Biochemist: How does a small helical protein cover a stretch of oily strands while accommodating the charged residues at its edges? Our target is acyloxyacyl hydrolase from Paracoccaceae, possibly just one domain of it, and the binder has 74 residues.

The target sequence: MRFRSPKRWATGCSRRADAFAAALALCAAVLAPPADAEARNYASAFAGQMTDNEWGELFDNWGAVRWRDATQVGVGASREWRLGRFGFFGAEAQVLKHFGEQTHVELTAPLFLRTPRPSSVFLPSFAYGLGLSYGTEPSKTEIARTGESTELLAHWFFELEFGNDESLVKPYLRLHHRSHAWETFDARTGSNAVLIGMRLPLDRLLR

The starting binder: GLTVDELRRMAKRSKGDSGTGFFLAIQAFRVIFELAKREKEAKEEGDEEEEEEIEEEIEKAIELLFELMFEFPG

Structural biologist: Every structure and binding outcome here is a computed prediction, not a measurement. The binder's second and third helices lie across the target's L83, F86, F89, L111, L113, Y128 and L130, with target R15, D36 and R85 around the rim.

Biochemist: Is G16F + I32F + P73H a gain, a loss or a wash?

Structural biologist: A large predicted loss. Binder I32 sat against target L83, F89 and L113, loop residue P73 met target A181, and G16 had no lasting partner. The mutant cannot be placed reliably, so the cause is unclear. The starting sequence remains our working design.

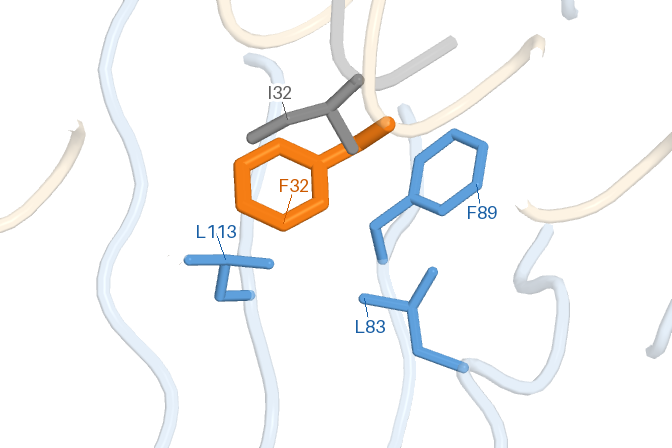
I32F beside target L83, F89 and L113, with the old side chain gray, the new one orange and target residues blue. Only one of the repeated predictions is pictured each time, with dashes for its possible hydrogen bonds; only those that persist from model to model count as bonds in the text.

Biochemist: Should D17E + F29M enhance or reduce affinity?

Structural biologist: It is expected to reduce it. Neither acid at binder loop position 17 holds a contact. In helix 2, M29 keeps the ring's partners, target L111 and F112, and adds F89. A flexible chain may fill that space less well than a flat ring.

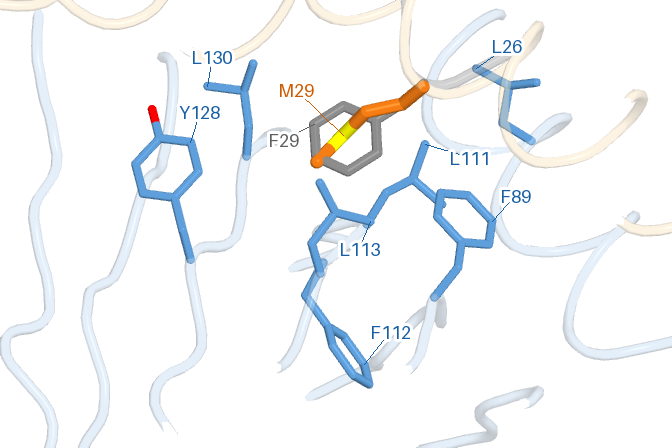
F29M among target F89, L111, F112 and their neighbours.

Biochemist: What would you expect A25E + K40N to do to binding?

Structural biologist: Probably strengthen it, making this the working design. In helix 2, A25 only grazed target L130, whereas E25 rests on it and hydrogen-bonds to target Y128. N40 gives up lysine's salt bridge to target D36. Reaching the tyrosine's hydroxyl plausibly helps, but neither mutation appears alone.

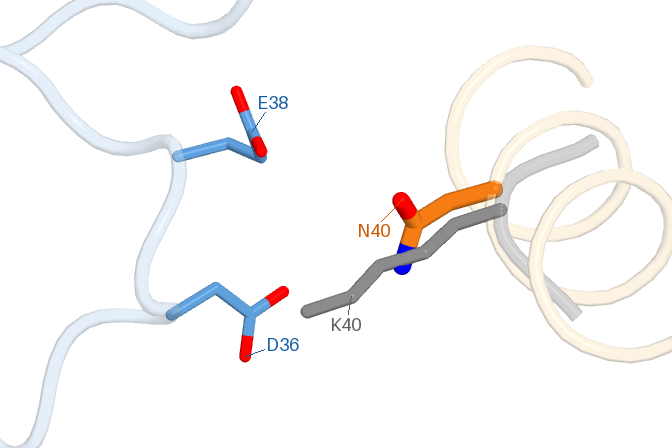
K40N near target D36 and E38.

Biochemist: On that background, is G19K + I62F + F72A a gain, a loss or a wash?

Structural biologist: A large predicted loss, with no dependable binding geometry. Binder G19 skimmed target W182 and E183, I62 in helix 3 leaned on target F86, and F72 had no stable contact. Added bulk might crowd the interface.

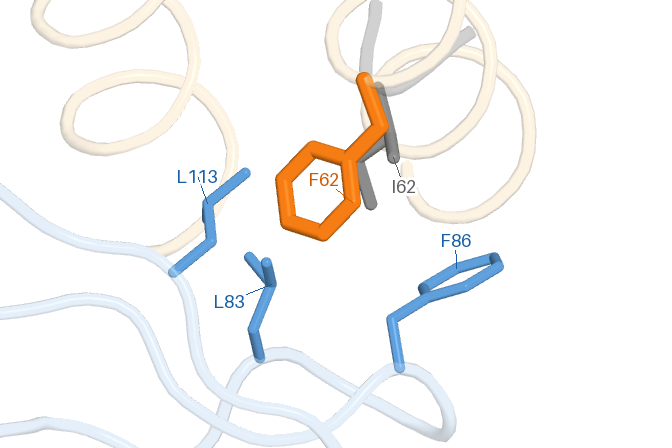
I62F overlaid on the earlier design's pose, with target L83, F86 and L113.

Biochemist: Is E25M + E59N + L65V likely to enhance or reduce affinity?

Structural biologist: It is expected to reduce it sharply. Binder M25 still touches target Y128 and L130 but loses the hydrogen bond. In helix 3, N59 keeps target F86 but loses the salt bridge to R85, while V65 retains target L113. Since much of the packing survives, I suspect the missing polar interactions.

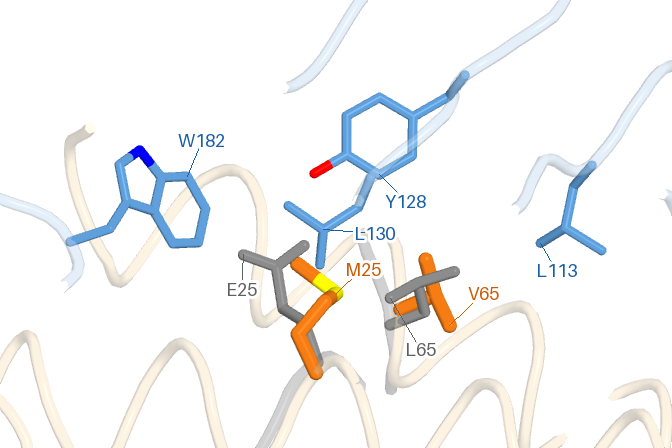
E25M and L65V with target L113, Y128, L130 and W182.

Biochemist: What would L2Y + I32F do to binding, if anything?

Structural biologist: The prediction is weaker binding. Binder position 2 stays out of the interface, and F32 meets the same target L83, F89 and L113 as isoleucine. Those contacts don't explain the decline, though the ring may be a poorer shape.

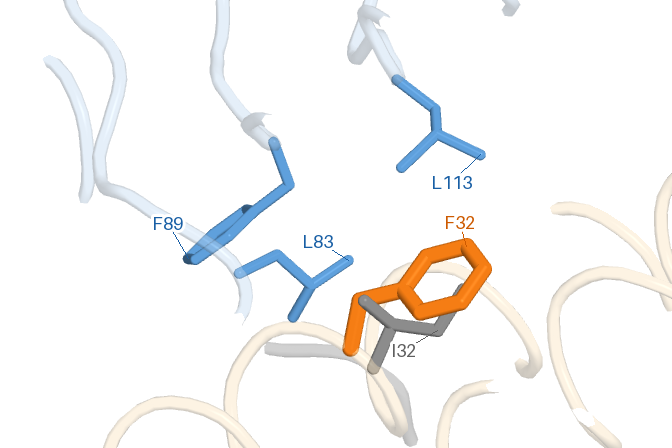
I32F against target L83, F89 and L113.

Biochemist: A quick check on G21Y + I32F: gain, loss or wash?

Structural biologist: A large predicted loss. Binder F32 again keeps its partners, and position 21 has none before or after. Elsewhere, binder D17 loses a salt bridge to target R15, and binder F29 leaves target Y128. The steeper fall suggests that tyrosine at 21 disturbs how helix 2 sits.

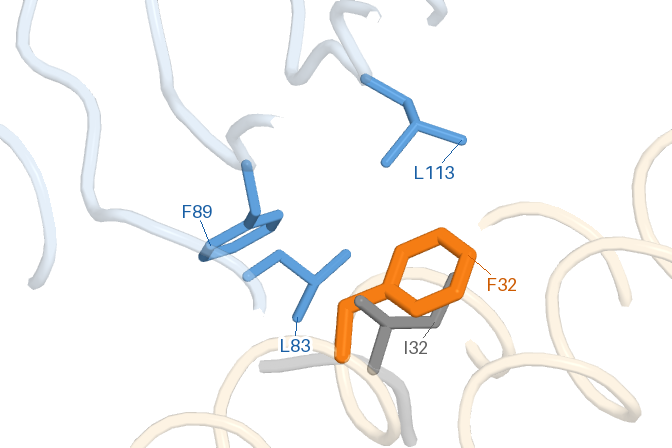
I32F with target L83, F89 and L113.

Biochemist: Would S18N + F22I + I26M be enhancing or reducing?

Structural biologist: Expected to be strongly reducing. Early in helix 2, F22 spanned target A19, L130, G131, L132, A154 and W182, of which isoleucine keeps only W182. Binder M26 preserves the old contacts, and N18 stays marginal. Losing the broad aromatic surface is the likeliest cause.

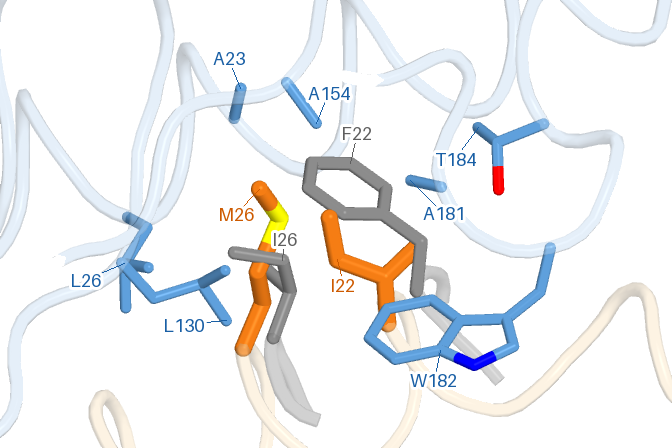
F22I and I26M near target A23, L130, A154 and W182.

Biochemist: How would F22Y + R30H + F66L affect binding?

Structural biologist: I'd expect it to weaken. Binder Y22 hydrogen-bonds to the backbone of target G131 but leaves A19 and L132. In helix 3, L66 no longer reaches target Y128, while binder position 30 still just brushes target L26. The new bond apparently cannot repay the lost packing.

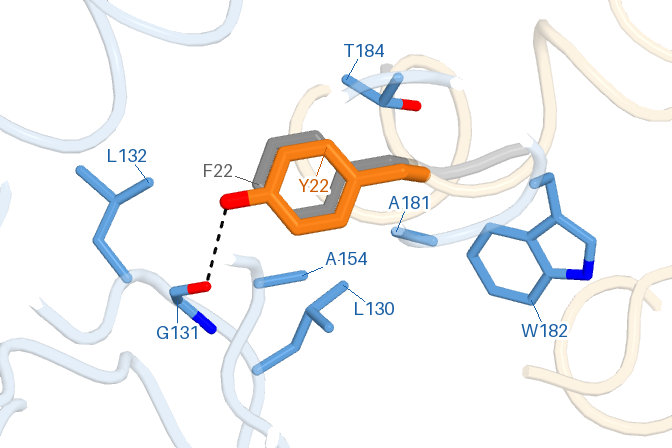
F22Y among target L130, G131, L132, A154 and W182.

Biochemist: Gain, loss or wash for I26F + I32V + I62L?

Structural biologist: A large predicted loss. Binder I26 nestled against target A22, A23 and L130, whereas F26 makes only glancing contacts. Binder V32 falls short of target L113, although L62 now reaches it. Side-chain shape seems to matter even among hydrophobic residues.

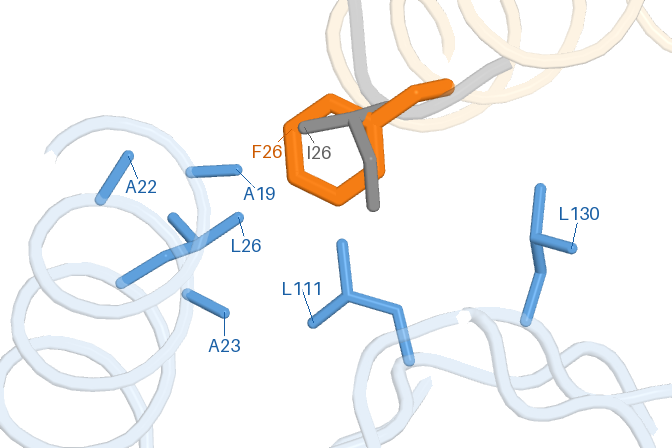
I26F near target A22, A23, L26, L111 and L130.

Biochemist: Should R30L + I32V raise or lower affinity?

Structural biologist: It is expected to lower it. Binder L30 gains packing on target A25, but V32 again loses target L113. Valine is just a carbon smaller than isoleucine, and that reach may matter here.

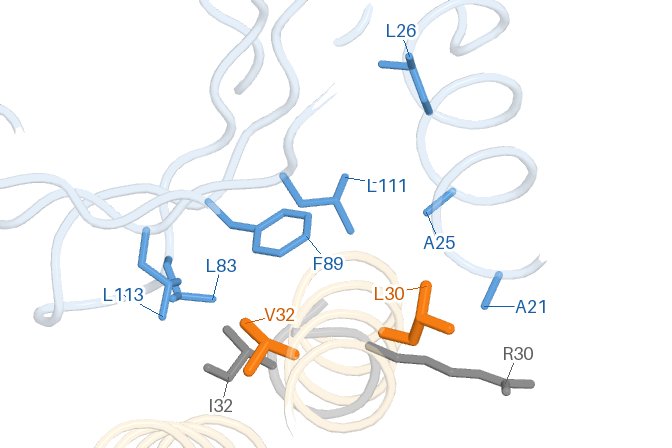
I32V and R30L with target A25, L26, L83, F89 and L113.

Biochemist: What do you expect from R30Y + E39K + I62T?

Structural biologist: Much weaker predicted binding, with no convincing placement. Binder R30 was peripheral, E39 hydrogen-bonded to the backbone of target G84, and I62 lay on target F86. Reversing a charge and putting a hydroxyl beside an oily ring could both hurt.

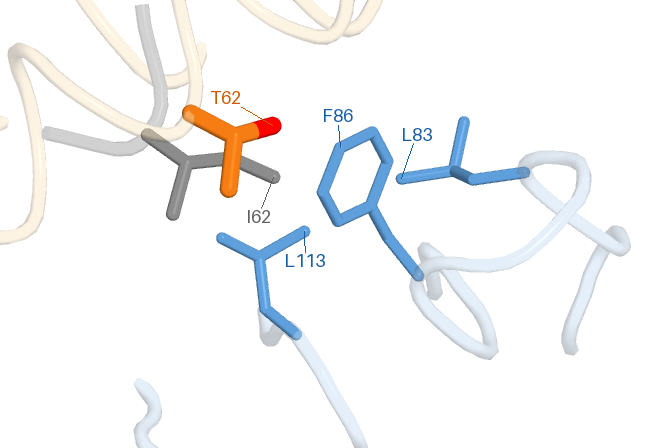
I62T beside target L83, F86 and L113.

Biochemist: Is D17I + S18P + G19K a gain, a loss or a wash?

Structural biologist: A predicted loss. At the start of helix 2, P18 rests on target W182 and K19 forms a backbone hydrogen bond with it. But I17 cannot keep aspartate's salt bridge to target R15, and binder F22 and F23 leave target A19. It looks like an unfavorable exchange.

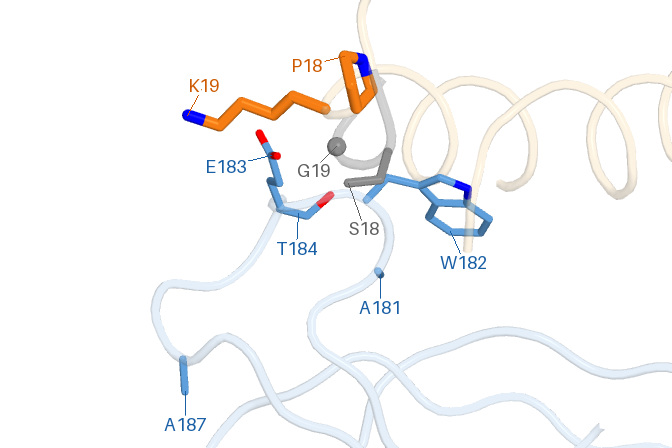
G19K and S18P near target A181, W182, E183 and T184.

Biochemist: Would E39K + N40D + E59M enhance or reduce affinity?

Structural biologist: It is expected to reduce it. Binder K39 loses the bond to target G84, and M59 keeps target F86 but cannot pair with R85. Binder D40 brings negative charge close to target D36 and E38, so repulsion may add to the cost.

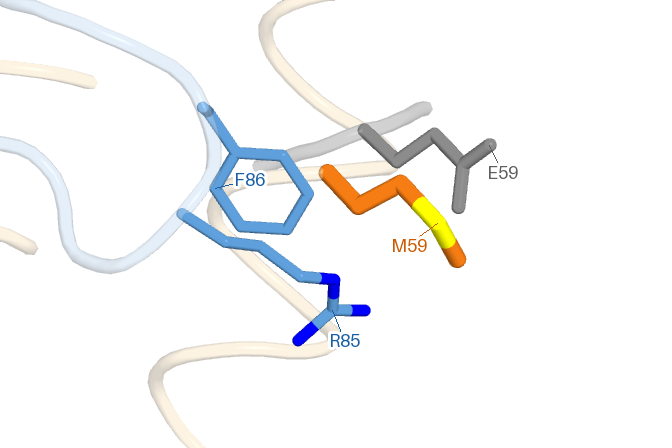
E59M beside target R85 and F86.

Biochemist: What would G19L + F29I do to binding?

Structural biologist: I'd expect it to weaken greatly, and no trustworthy complex emerges. Binder F29 covered target F89, L111, F112 and Y128, a spread that isoleucine may not match. Leucine replacing binder G19, near target W182, could also contribute.

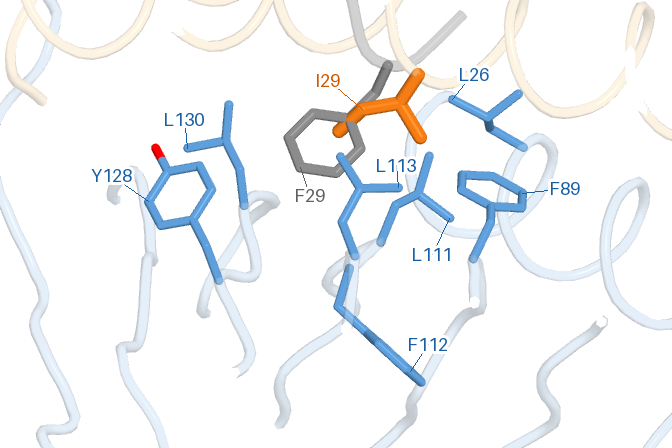
F29I among target F89, L111, F112 and Y128.

Biochemist: And I58M + E59M: gain, loss or wash?

Structural biologist: A large predicted loss, with the binder's position left uncertain. In helix 3, I58 lay against target L83 and F86, and E59 paired with target R85. The earlier design containing E59M still docked, which hints that the branched isoleucine at 58 matters.

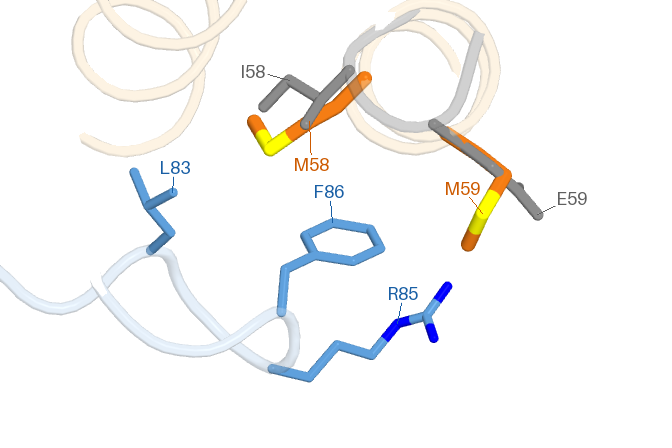
E59M and I58M with target L83, R85 and F86.

Biochemist: Is S18P + T20A + F29A enhancing or reducing?

Structural biologist: Expected to be strongly reducing, without a reliable bound arrangement. Binder S18 was marginal, and T20 touched target R15. Alanine at binder 29 removes a whole ring from the hydrophobic centre, making it my main suspect.

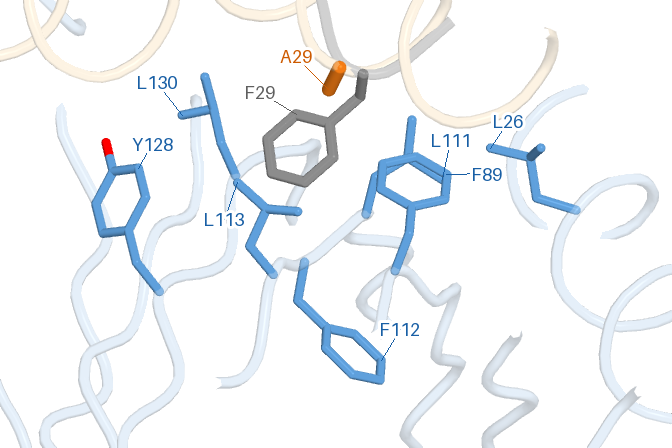
F29A facing target F89, L111, F112 and Y128.

Biochemist: What would you expect L7I + F33G + E39F to do to binding?

Structural biologist: Probably strengthen it, so this becomes the working design. Position 7 in helix 1 stays off the target. Binder G33 surrenders the ring's packing on target L26, A29, V30 and F89, while F39 trades a hydrogen bond for packing on target R82 and G84. The binder shifts, letting go of target R15, and its N40 and E55 gain hydrogen bonds to the backbones of target R82 and R85. Removing one ring and adding another may allow a better seating, though no single mutation can be credited.

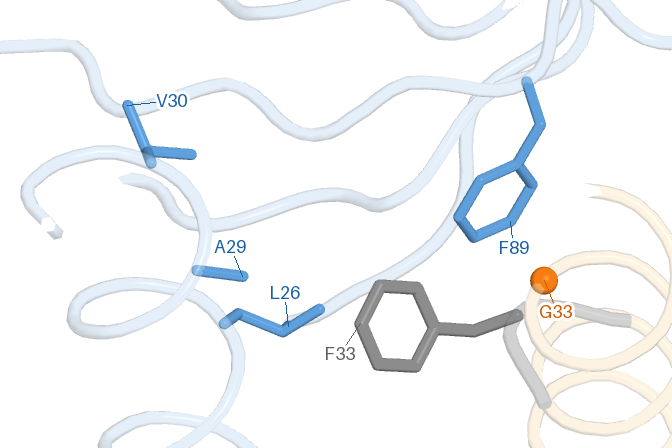
F33G near target L26, A29, V30 and F89.

Biochemist: Which design is best overall?

Structural biologist: That one, carrying L7I + A25E + F33G + E39F + K40N. It is predicted to bind far better than the start, with a confidently modelled interface.

Its sequence: GLTVDEIRRMAKRSKGDSGTGFFLEIQAFRVIGELAKRFNEAKEEGDEEEEEEIEEEIEKAIELLFELMFEFPG

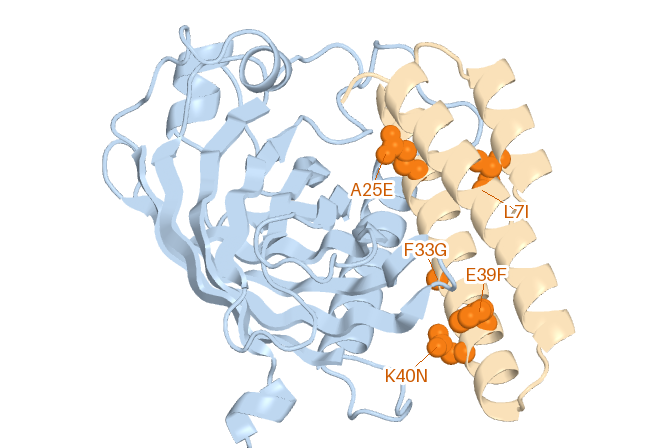
The final complex, with the target pale blue, the binder pale orange and side chains that differ from the start as orange spheres.

Biochemist: So what does this target want from a binder?

Structural biologist: The predictions favor a closely fitted hydrophobic centre. That means phenylalanine at binder 22, against target L130 and W182, and at binder 29, over target L111, F112 and Y128. Isoleucine suits binder 26, on target L130, and binder 32, 58 and 62, along the patch formed by target L83, F86, F89 and L113.

Around that centre, they favor glutamate at binder 25 for target Y128, and at 55 and 59 for target R85. Binder F39 and a neutral N40 sit well by target R82, and the ring at binder 33 is dispensable in that combination.

Because the mutations come in groups, these preferences are inferences. The predictions argue against shrinking the rings at binder 22 and 29, reshaping those isoleucines, removing the acids at 25 and 59, or putting an acid at 40 beside target D36 and E38.